The binder, an antibody Fv, covered a patch of β-strands and an adjoining loop on a secretion system C-terminal sorting domain-containing protein from the FCB group. The surface mixed glutamates, small hydrophobic and polar side chains, and a tyrosine. All structures and outcomes described here were computed, not measured.

Target sequence, possibly one domain of the protein: MPVNYPVIQAYPNPFNPTTVISFELPVSSLVNLAVYDVSGRLISTVVNGWRDAGVHEVTFDGSGLVSGIYIYQLDIGSHSASGKMVLMK

Starting antibody: VH: QVQLQESGPGLVAPSQSLSITCTVSGFSVTVGIVNWVRQPPGKGLEWLGMIVGTERTFYNSALKSRLSISKDNSKSQVFLKMNSLHTDDTARYYCARMIFNSLRYWGQGTTLTVSS VL: DIVLTQSPASLSASVGETVTITCRASGNNDSDLAWYQQKQGKSPQLLVYSTDNLADGVPSRFSGSGSGTQYSLKINSLQPEDFGSYYCQHDDNGRLTFGGGTKLEIK

Predicted complex (target, then binder):
């Protein structure tokens, strides 16, 4: 199991209206990265598919969203990781 | 494999402008975060600024009025422009790729001398 | 603005000794501090990120620690290749700051 290894981050955070969600895979994996609002509604599936080992960066555009807390969740099968990001328009 | 390489004019007269190019490979500048850092001879590291995502830039507040960072995604290049040069701007200039709040990959740097 | 005060400014030590370099932040860093090594004539290289995570390829004799405003880099069993300059760094949400540096010289 990876230890003390950042798995996923949104930067900048807070953001307006765009941020970059970054994650690092120790091995090539099937990836699902999704963003939810605080009620648990799916806002966007940002990544769905196979990704090679290494660092991955994807833009998240909150232009059509209201200010508030959003949750990003990474699932790579053997592990999941999540975080909160704050849209401040 | 991530690589960054700076290229610049080497020698520039005071009051002129600096333009340095960072050419990268091994990651996409469309989303990747690139920082500029300089180091005057015999002195420490000084952060200049960064470019994040598609449009957002951040600058060292003391230098902000003279700095501009931009990029050309199709050429995998990031540009640093600095106006109104002084001899105190003599330094080695680096570009570096930021991952998780730290500068994980650095170019080898290019030296700028500001002298009449 | 966060100011990073690094100490000592210079340090002489023998091979095999253990040394500690400190970095004090003027405000709370929330455990977001990095350390770099720079050898003479070379680019800086990342040693530690997020206070205590070693970068890839960094020997385990290096360790980072700290919280709040007080942070340290420790080098156990100093090797000849460890001499050079060391810098701490914080990212205050889009504003990076470096410490003033510590020059480590071998006796």
């Amino acid at each position: 199991m990876p230890v003390n290894y950042p798995v996923i981050q949104a930067y900048p955070n807070p953001f307006n209206p765009t941020t970059v969600i970054s994650f690092e895979l120790p091995v090539s994996s099937l990836v699902n990265l999704a963003v939810y609002d605080v009620s648990g509604r799916l806002i966007s599936t940002v990544v769905n598919g196979w990704r090679d080992a290494g660092v991955h960066e994807v833009t998240f555009d909150g232009s059509g969203l209201v200010s508030g807390i959003y949750i990003y969740q990474l699932d790579i099968g053997s592990h999941s990781a999540s975080g909160k990001m704050v849209l401040m328009k | 494999q991530v690589q960054l390489q700076e290229s610049g004019p080497g020698l520039v007269a005071p009051s002129q402008s600096l333009s340095i190019t960072c050419t990268v490979s091994g990651f996409s500048v469309t989303v990747g975060i690139v920082n500029w850092v300089r180091q005057p001879p015999g002195k420490g590291l000084e952060w200049l600024g960064m470019i994040v995502g598609t449009e957002r830039t951040f600058y060292n507040s003391a230098l902000k009025s003279r700095l501009s960072i931009s990029k050309d995604n199709s050429k995998s290049q990031v540009f640093l422009k600095m106006n109104s040069l002084h001899t105190d701007d003599t330094a080695r200039y680096y570009c570096a790729r930021m991952i998780f709040n730290s500068l994980r990959y650095w170019g080898q740097g290019t030296t700028l001398t500001v002298s009449s | 603005d966060i100011v990073l005060t690094q100490s000592p400014a210079s340090l002489s030590a023998s091979v095999g000794e253990t040394v500690t370099i400190t970095c004090r932040a003027s405000g709370n860093n929330d455990s977001d501090l990095a350390w770099y090594q720079q050898k003479q004539g070379k680019s800086p290289q990342l040693l530690v990120y997020s206070t205590d995570n070693l970068a890839d390829g960094v020997p385990s004799r290096f360790s980072g620690s700290g919280s709040g405003t007080q942070y340290s880099l420790k080098i156990n069993s100093l090797q000849p290749e460890d001499f050079g300059s060391y810098y701490c760094q914080h990212d205050d949400n889009g504003r990076l700051t470096f410490g003033g540096g510590t020059k480590l010289e071998i006796k």

Residues are numbered sequentially along each chain, not by an antibody scheme. Each candidate carried one swap in the parent, the best design up to that point.

## Heavy-chain N101R

Heavy-chain N101, in CDR-H3, formed a hydrogen bond with target Q9. Swapping it for arginine was predicted to stabilize the complex, and the candidate became the parent. The arginine gave up that bond and lay against target Y11, so the gain probably came from a longer side chain reaching the aromatic ring.

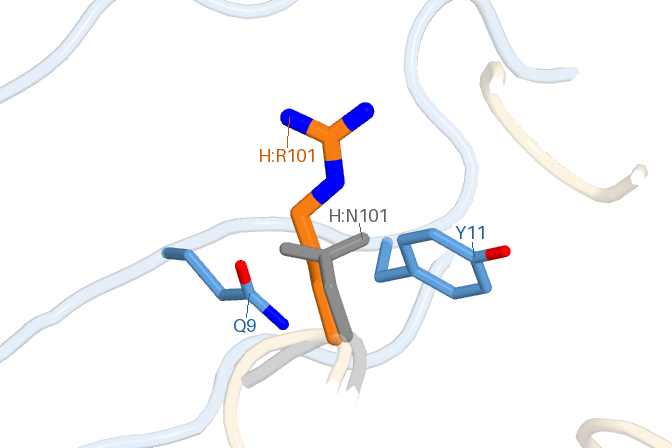
Heavy-chain N101R with target Q9 and Y11, showing the old side chain in gray, the new one in orange and the target residues in blue. These views use one predicted model apiece and draw its polar contacts as dashes; the text follows the consensus of the predictions, so the two can differ.

## Heavy-chain R104G

Further along CDR-H3, glycine replaced heavy-chain R104, which made a salt bridge with target E24. The candidate scored far below the parent and was dropped. It could not be placed reliably on the target. Losing the charge pair is a plausible cause, although glycine may also have loosened the loop.

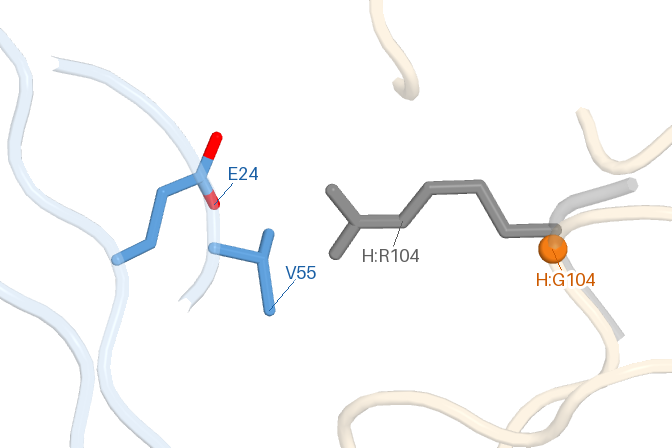
Heavy-chain R104G with target E24 and V55.

## Heavy-chain V31D

In CDR-H1, heavy-chain V31 rested against target E57. The V31D candidate outperformed the parent in silico and took its place. Aspartate kept the contact, added one with target V58, and hydrogen-bonded to both the backbone and side chain of target T59. These interactions apparently outweighed any cost of bringing two acids together.

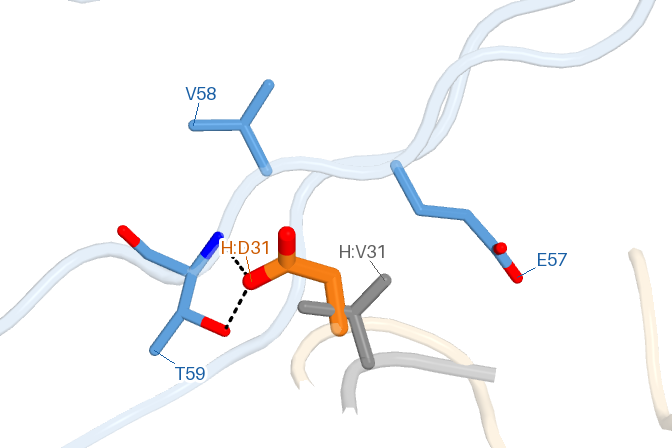
Heavy-chain V31D with target E57, V58 and T59.

## Heavy-chain G32D

The neighboring heavy-chain G32, which only grazed target E57, was also changed to aspartate. This swap was expected to hurt badly and was not kept. The new carboxylate sat close to that of target E57, making charge repulsion the likely reason.

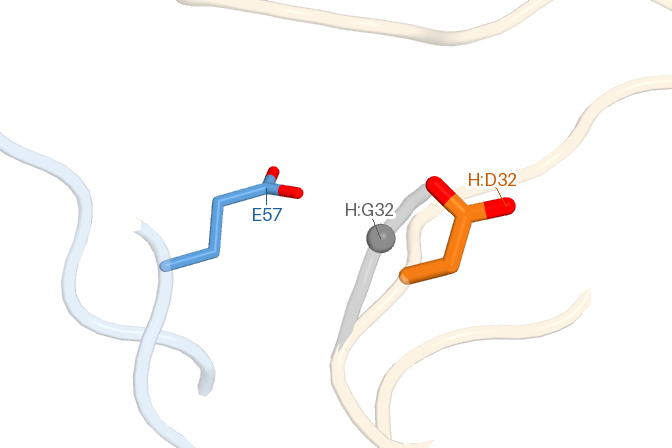
Heavy-chain G32D with target E57.

## Heavy-chain D31G

Heavy-chain D31G removed the side chain that lay along target E57 and V58 and bonded to T59. It scored below the parent, so aspartate stayed. Glycine merely brushed target V20 and E57, and the loss of hydrogen bonding and packing probably accounted for the decline.

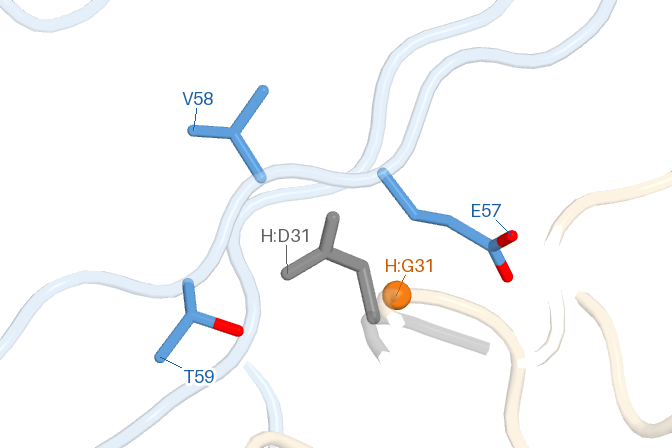
Heavy-chain D31G with target E57, V58 and T59.

## Light-chain D91W

Light-chain D91, in CDR-L3, sat against target Y11 and hydrogen-bonded to it. Tryptophan here was predicted to destabilize the complex severely, and the parent was retained. No dependable binding geometry emerged. The bulky indole may have found no room beside the tyrosine, and it could not accept a hydrogen bond as aspartate could.

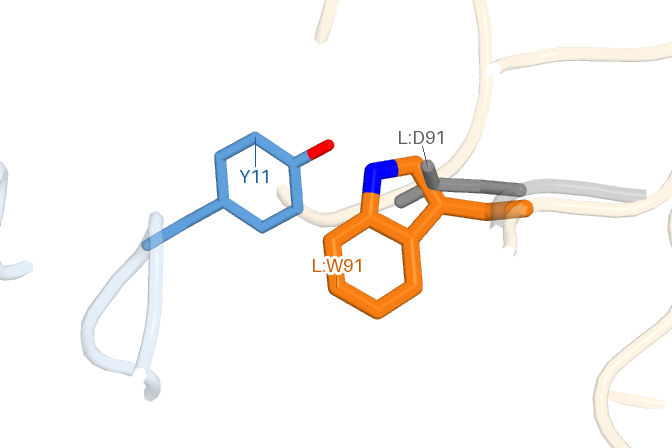
Light-chain D91W, laid onto the parent's pose, with target Y11.

## Heavy-chain V52L

Heavy-chain V52, in CDR-H2, made only glancing contact with target Y11, P12 and V20 in the parent. Lengthened to leucine, it gave a candidate that greatly underperformed in silico and was discarded. Leucine pressed against target P12, while heavy-chain D31 lost its bond to the backbone of target T59 and light-chain D56 no longer lay near the like-charged target E24. The extra bulk may have shifted the antibody, but these mixed changes do not explain so large a drop.

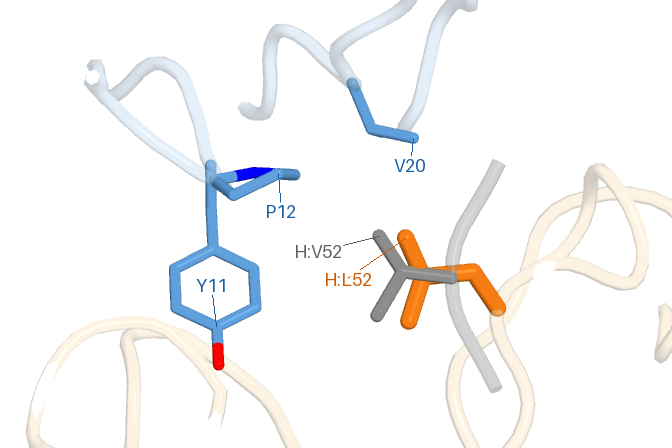
Heavy-chain V52L with target Y11, P12 and V20.

## Heavy-chain F100I

Heavy-chain F100, in CDR-H3, lay across target Q9, S22, F23 and E24. With isoleucine there, the candidate scored far below the parent and was set aside. Only a faint contact with target Q9 remained, and heavy-chain R101 lost the contact it had by then acquired with that glutamine. A short, branched side chain presumably could not cover the same surface as the flat ring.

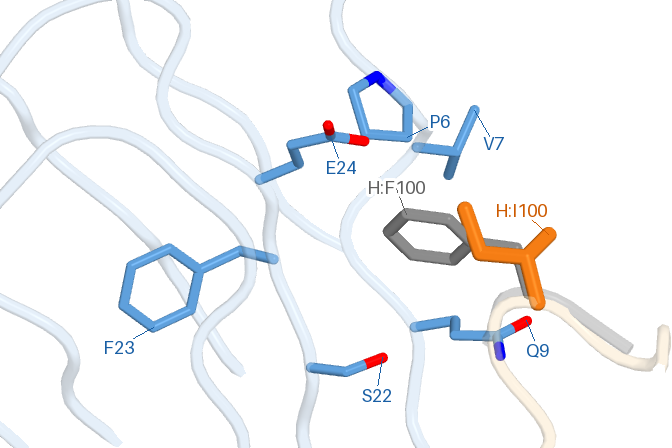
Heavy-chain F100I with target Q9, S22, F23, E24 and nearby residues.

## Heavy-chain G32S

Heavy-chain G32, still just within reach of target E57, was swapped for serine. The change was expected to help and was carried forward. Serine itself touched the glutamate only lightly. Elsewhere, heavy-chain T54 settled against target T59, light-chain D56 was no longer close to target E24, and heavy-chain D31 lost its bond to the backbone of target T59. The benefit may therefore have been indirect, with a small neutral residue adjusting the loop without the charge that aspartate had brought.

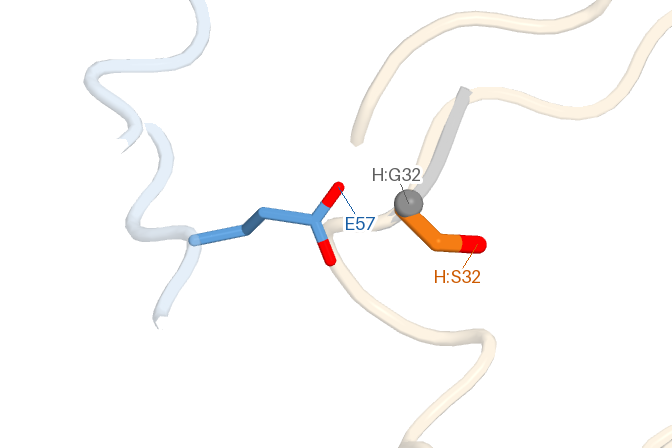
Heavy-chain G32S with target E57.

## Heavy-chain D31L

In the new parent, heavy-chain D31 contacted target E57 and V58 and still bonded to the side chain of T59. A swap to leucine was predicted to destabilize the complex markedly and was rejected. Leucine retained only the contact with target E57. Heavy-chain T54 came away from target T59 and light-chain N93 from target P12, although heavy-chain F100 gained target I8. Together with valine and glycine, this suggested that hydrogen bonding mattered more here than hydrophobic bulk.

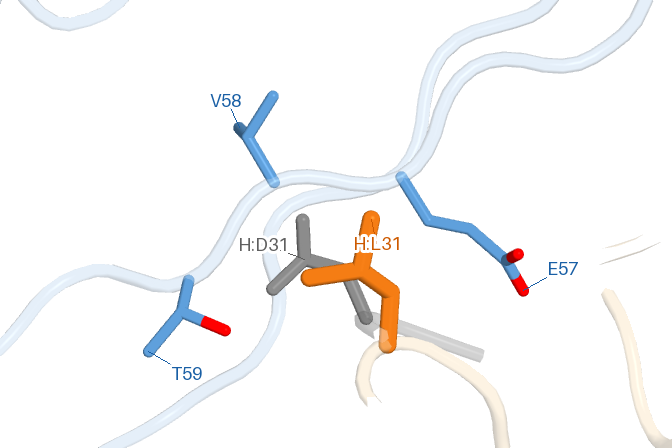
Heavy-chain D31L with target E57, V58 and T59.

## Heavy-chain F58Y

Heavy-chain F58Y added a hydroxyl to a CDR-H2 ring that leaned on target P12. The candidate scored about level with the parent, which was kept. Tyrosine met the proline more loosely, while heavy-chain F100 picked up target I8, so small changes may have canceled out.

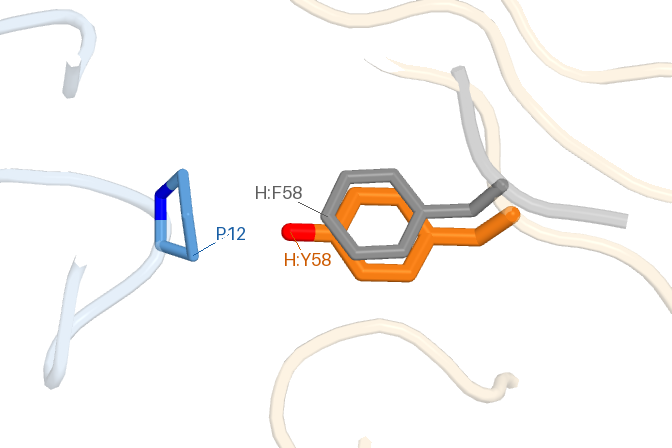
Heavy-chain F58Y with target P12.

## Light-chain N93H

Light-chain N93, in CDR-L3, lay against target P12 and hydrogen-bonded to the backbone of target N13 and P14. Histidine in its place made no appreciable difference in silico and was not adopted. It only skimmed target Y11 and N13. Heavy-chain D31 and T54 also lost their packing against target V58 and T59, respectively, while heavy-chain F100 gained target I8. The contacts do not explain why these losses cost so little.

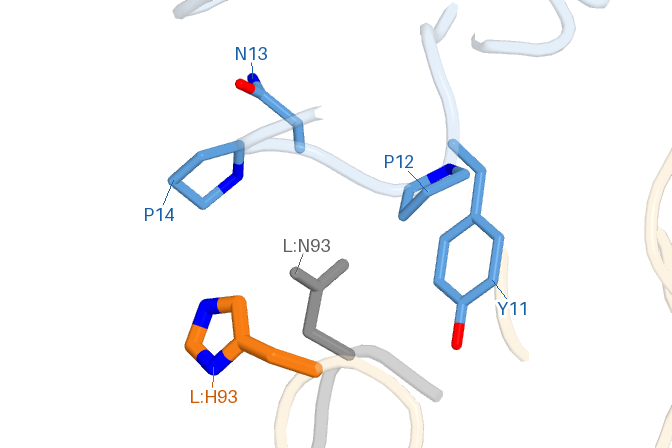
Light-chain N93H with target Y11, P12, N13 and P14.

## Light-chain D91M

Methionine replaced light-chain D91, the hydrogen-bonding and packing partner of target Y11. This was expected to hurt considerably, and aspartate remained. As with tryptophan, the modeled complex was too uncertain to interpret. Since even a flexible side chain fared poorly, the missing polar oxygen may have mattered as well as size.

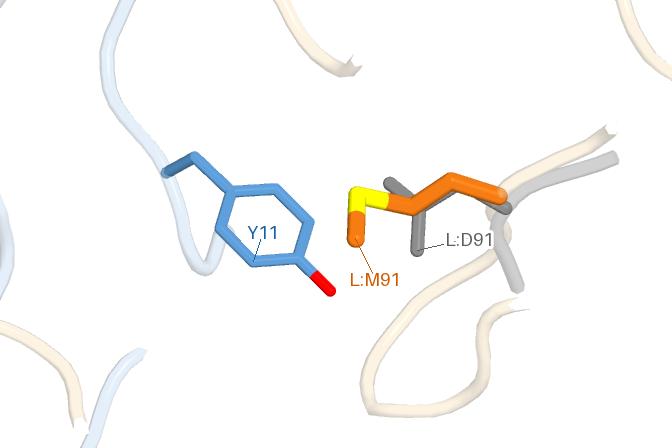
Light-chain D91M with target Y11.

## Light-chain D91N

Light-chain D91N exchanged the carboxylate bonded to target Y11 for a neutral amide of similar size. Predicted stability was essentially unchanged, so the parent stood. Asparagine preserved both the bond and the packing, while heavy-chain F100 added a contact with target I8 and light-chain N93 with target N13. The position seemed to need a compact hydrogen-bond partner, with the charge being optional.

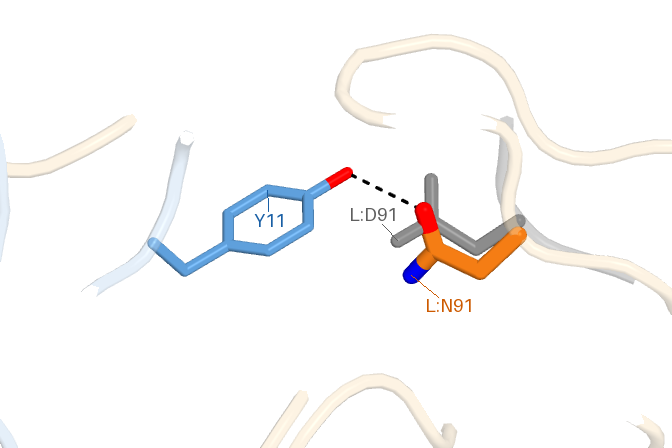
Light-chain D91N with target Y11.

## Heavy-chain T54H

Heavy-chain T54, the CDR-H2 residue resting on target T59, became histidine. The candidate performed about as well as the parent in silico and did not replace it. Histidine held the same contact, and light-chain N93 gained packing against target N13. This site apparently accommodated either shape.

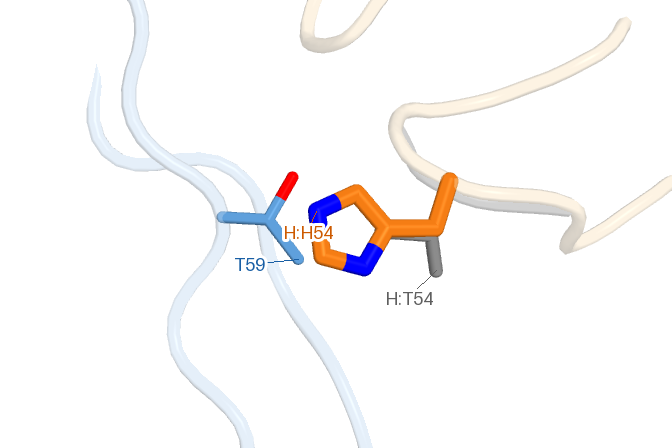
Heavy-chain T54H with target T59.

## Heavy-chain F100N

Heavy-chain F100N put a small amide in place of the ring spanning target Q9, S22, F23 and E24. It underperformed the parent in silico and was dropped. Asparagine packed only against target Q9, to which it also hydrogen-bonded. Heavy-chain R101 lost its contact with that glutamine, and light-chain N93 gained one with target N13. The new bond may explain why the penalty was milder than with isoleucine, though the two swaps had different parents.

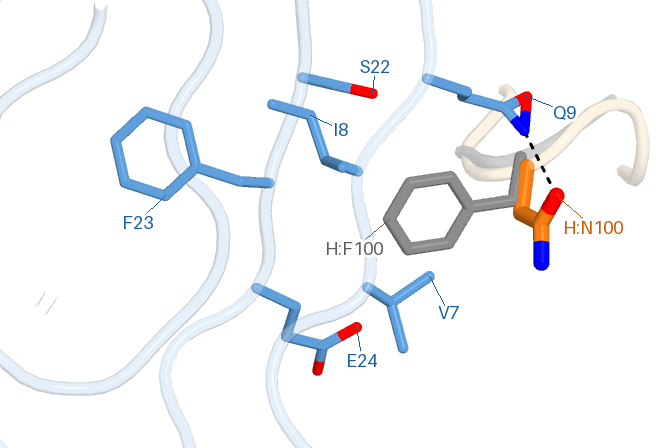
Heavy-chain F100N with target Q9, S22, F23, E24 and nearby residues.

## Heavy-chain R101Y

Heavy-chain R101, lying against target Q9 and Y11, was swapped for tyrosine. The candidate scored below the parent, and arginine was kept. Tyrosine touched the same residues, and light-chain N93 gained packing against target N13, so the contacts alone do not account for the result. Arginine's charge or flexible reach may have suited this acidic surface better than either tyrosine or asparagine did.

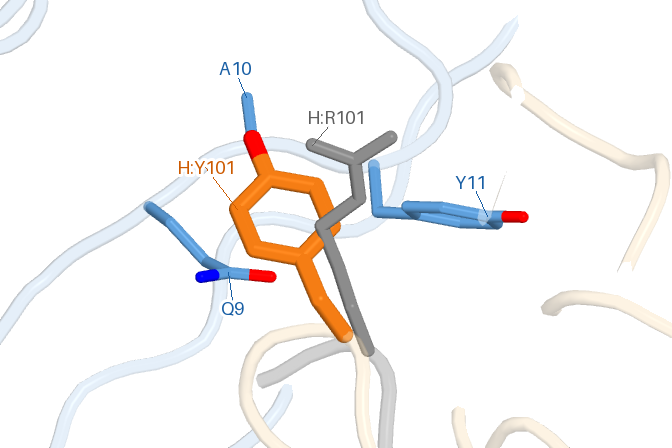
Heavy-chain R101Y with target Q9, A10 and Y11.

## Heavy-chain R56Q

Heavy-chain R56, in CDR-H2, scarcely reached target N16. Changing it to glutamine was expected neither to help nor to hurt, and the parent was retained. Glutamine made only marginal contact with target P12, N16 and T18, consistent with a peripheral position.

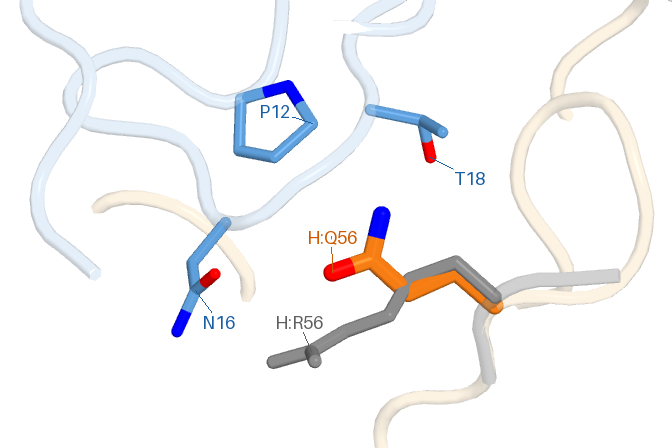
Heavy-chain R56Q with target P12, N16 and T18.

## The resulting design

The best design combined heavy-chain N101R, V31D and G32S with the original light chain. It scored far above the starting antibody, and its interface was predicted with confidence.

Final sequence: VH: QVQLQESGPGLVAPSQSLSITCTVSGFSVTDSIVNWVRQPPGKGLEWLGMIVGTERTFYNSALKSRLSISKDNSKSQVFLKMNSLHTDDTARYYCARMIFRSLRYWGQGTTLTVSS VL: DIVLTQSPASLSASVGETVTITCRASGNNDSDLAWYQQKQGKSPQLLVYSTDNLADGVPSRFSGSGSGTQYSLKINSLQPEDFGSYYCQHDDNGRLTFGGGTKLEIK

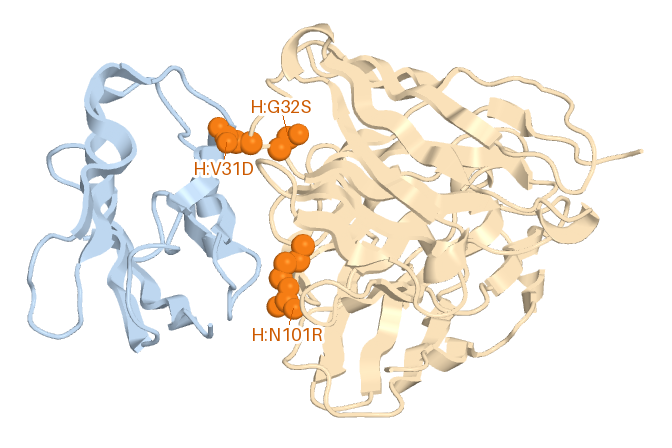
The whole final complex, with the target in pale blue, the binder in pale orange and the side chains that differ from the start as orange spheres.

The predictions favor a binder that surrounds target Y11. In the final model, heavy-chain I33, M98 and R101 lay against it, while light-chain D91 and the backbone of light-chain G94 supplied hydrogen bonds. Light-chain position 91 is best kept compact and polar, as aspartate or asparagine. In the heavy chain, the preferred residues are arginine at 101 and the broad ring of phenylalanine at 100, which covers target Q9 and S22 through E24.

The target's glutamates were paired with arginines, heavy-chain R104 with target E24 and heavy-chain R97 with target E57, though only R104 was tested. Near target E57 and T59, the predictions favor a hydrogen-bonding aspartate at heavy-chain 31 and a small, neutral serine at 32. Heavy-chain 54, 56 and 58 and light-chain 93 each tolerated the one alternative tried.

In the heavy chain, the predictions argue against an acid at 32, a hydrophobic residue or glycine at 31, the longer leucine at 52, and loss of the ring at 100 or the arginine at 104. In the light chain, they argue against a large hydrophobic side chain at 91, beside target Y11.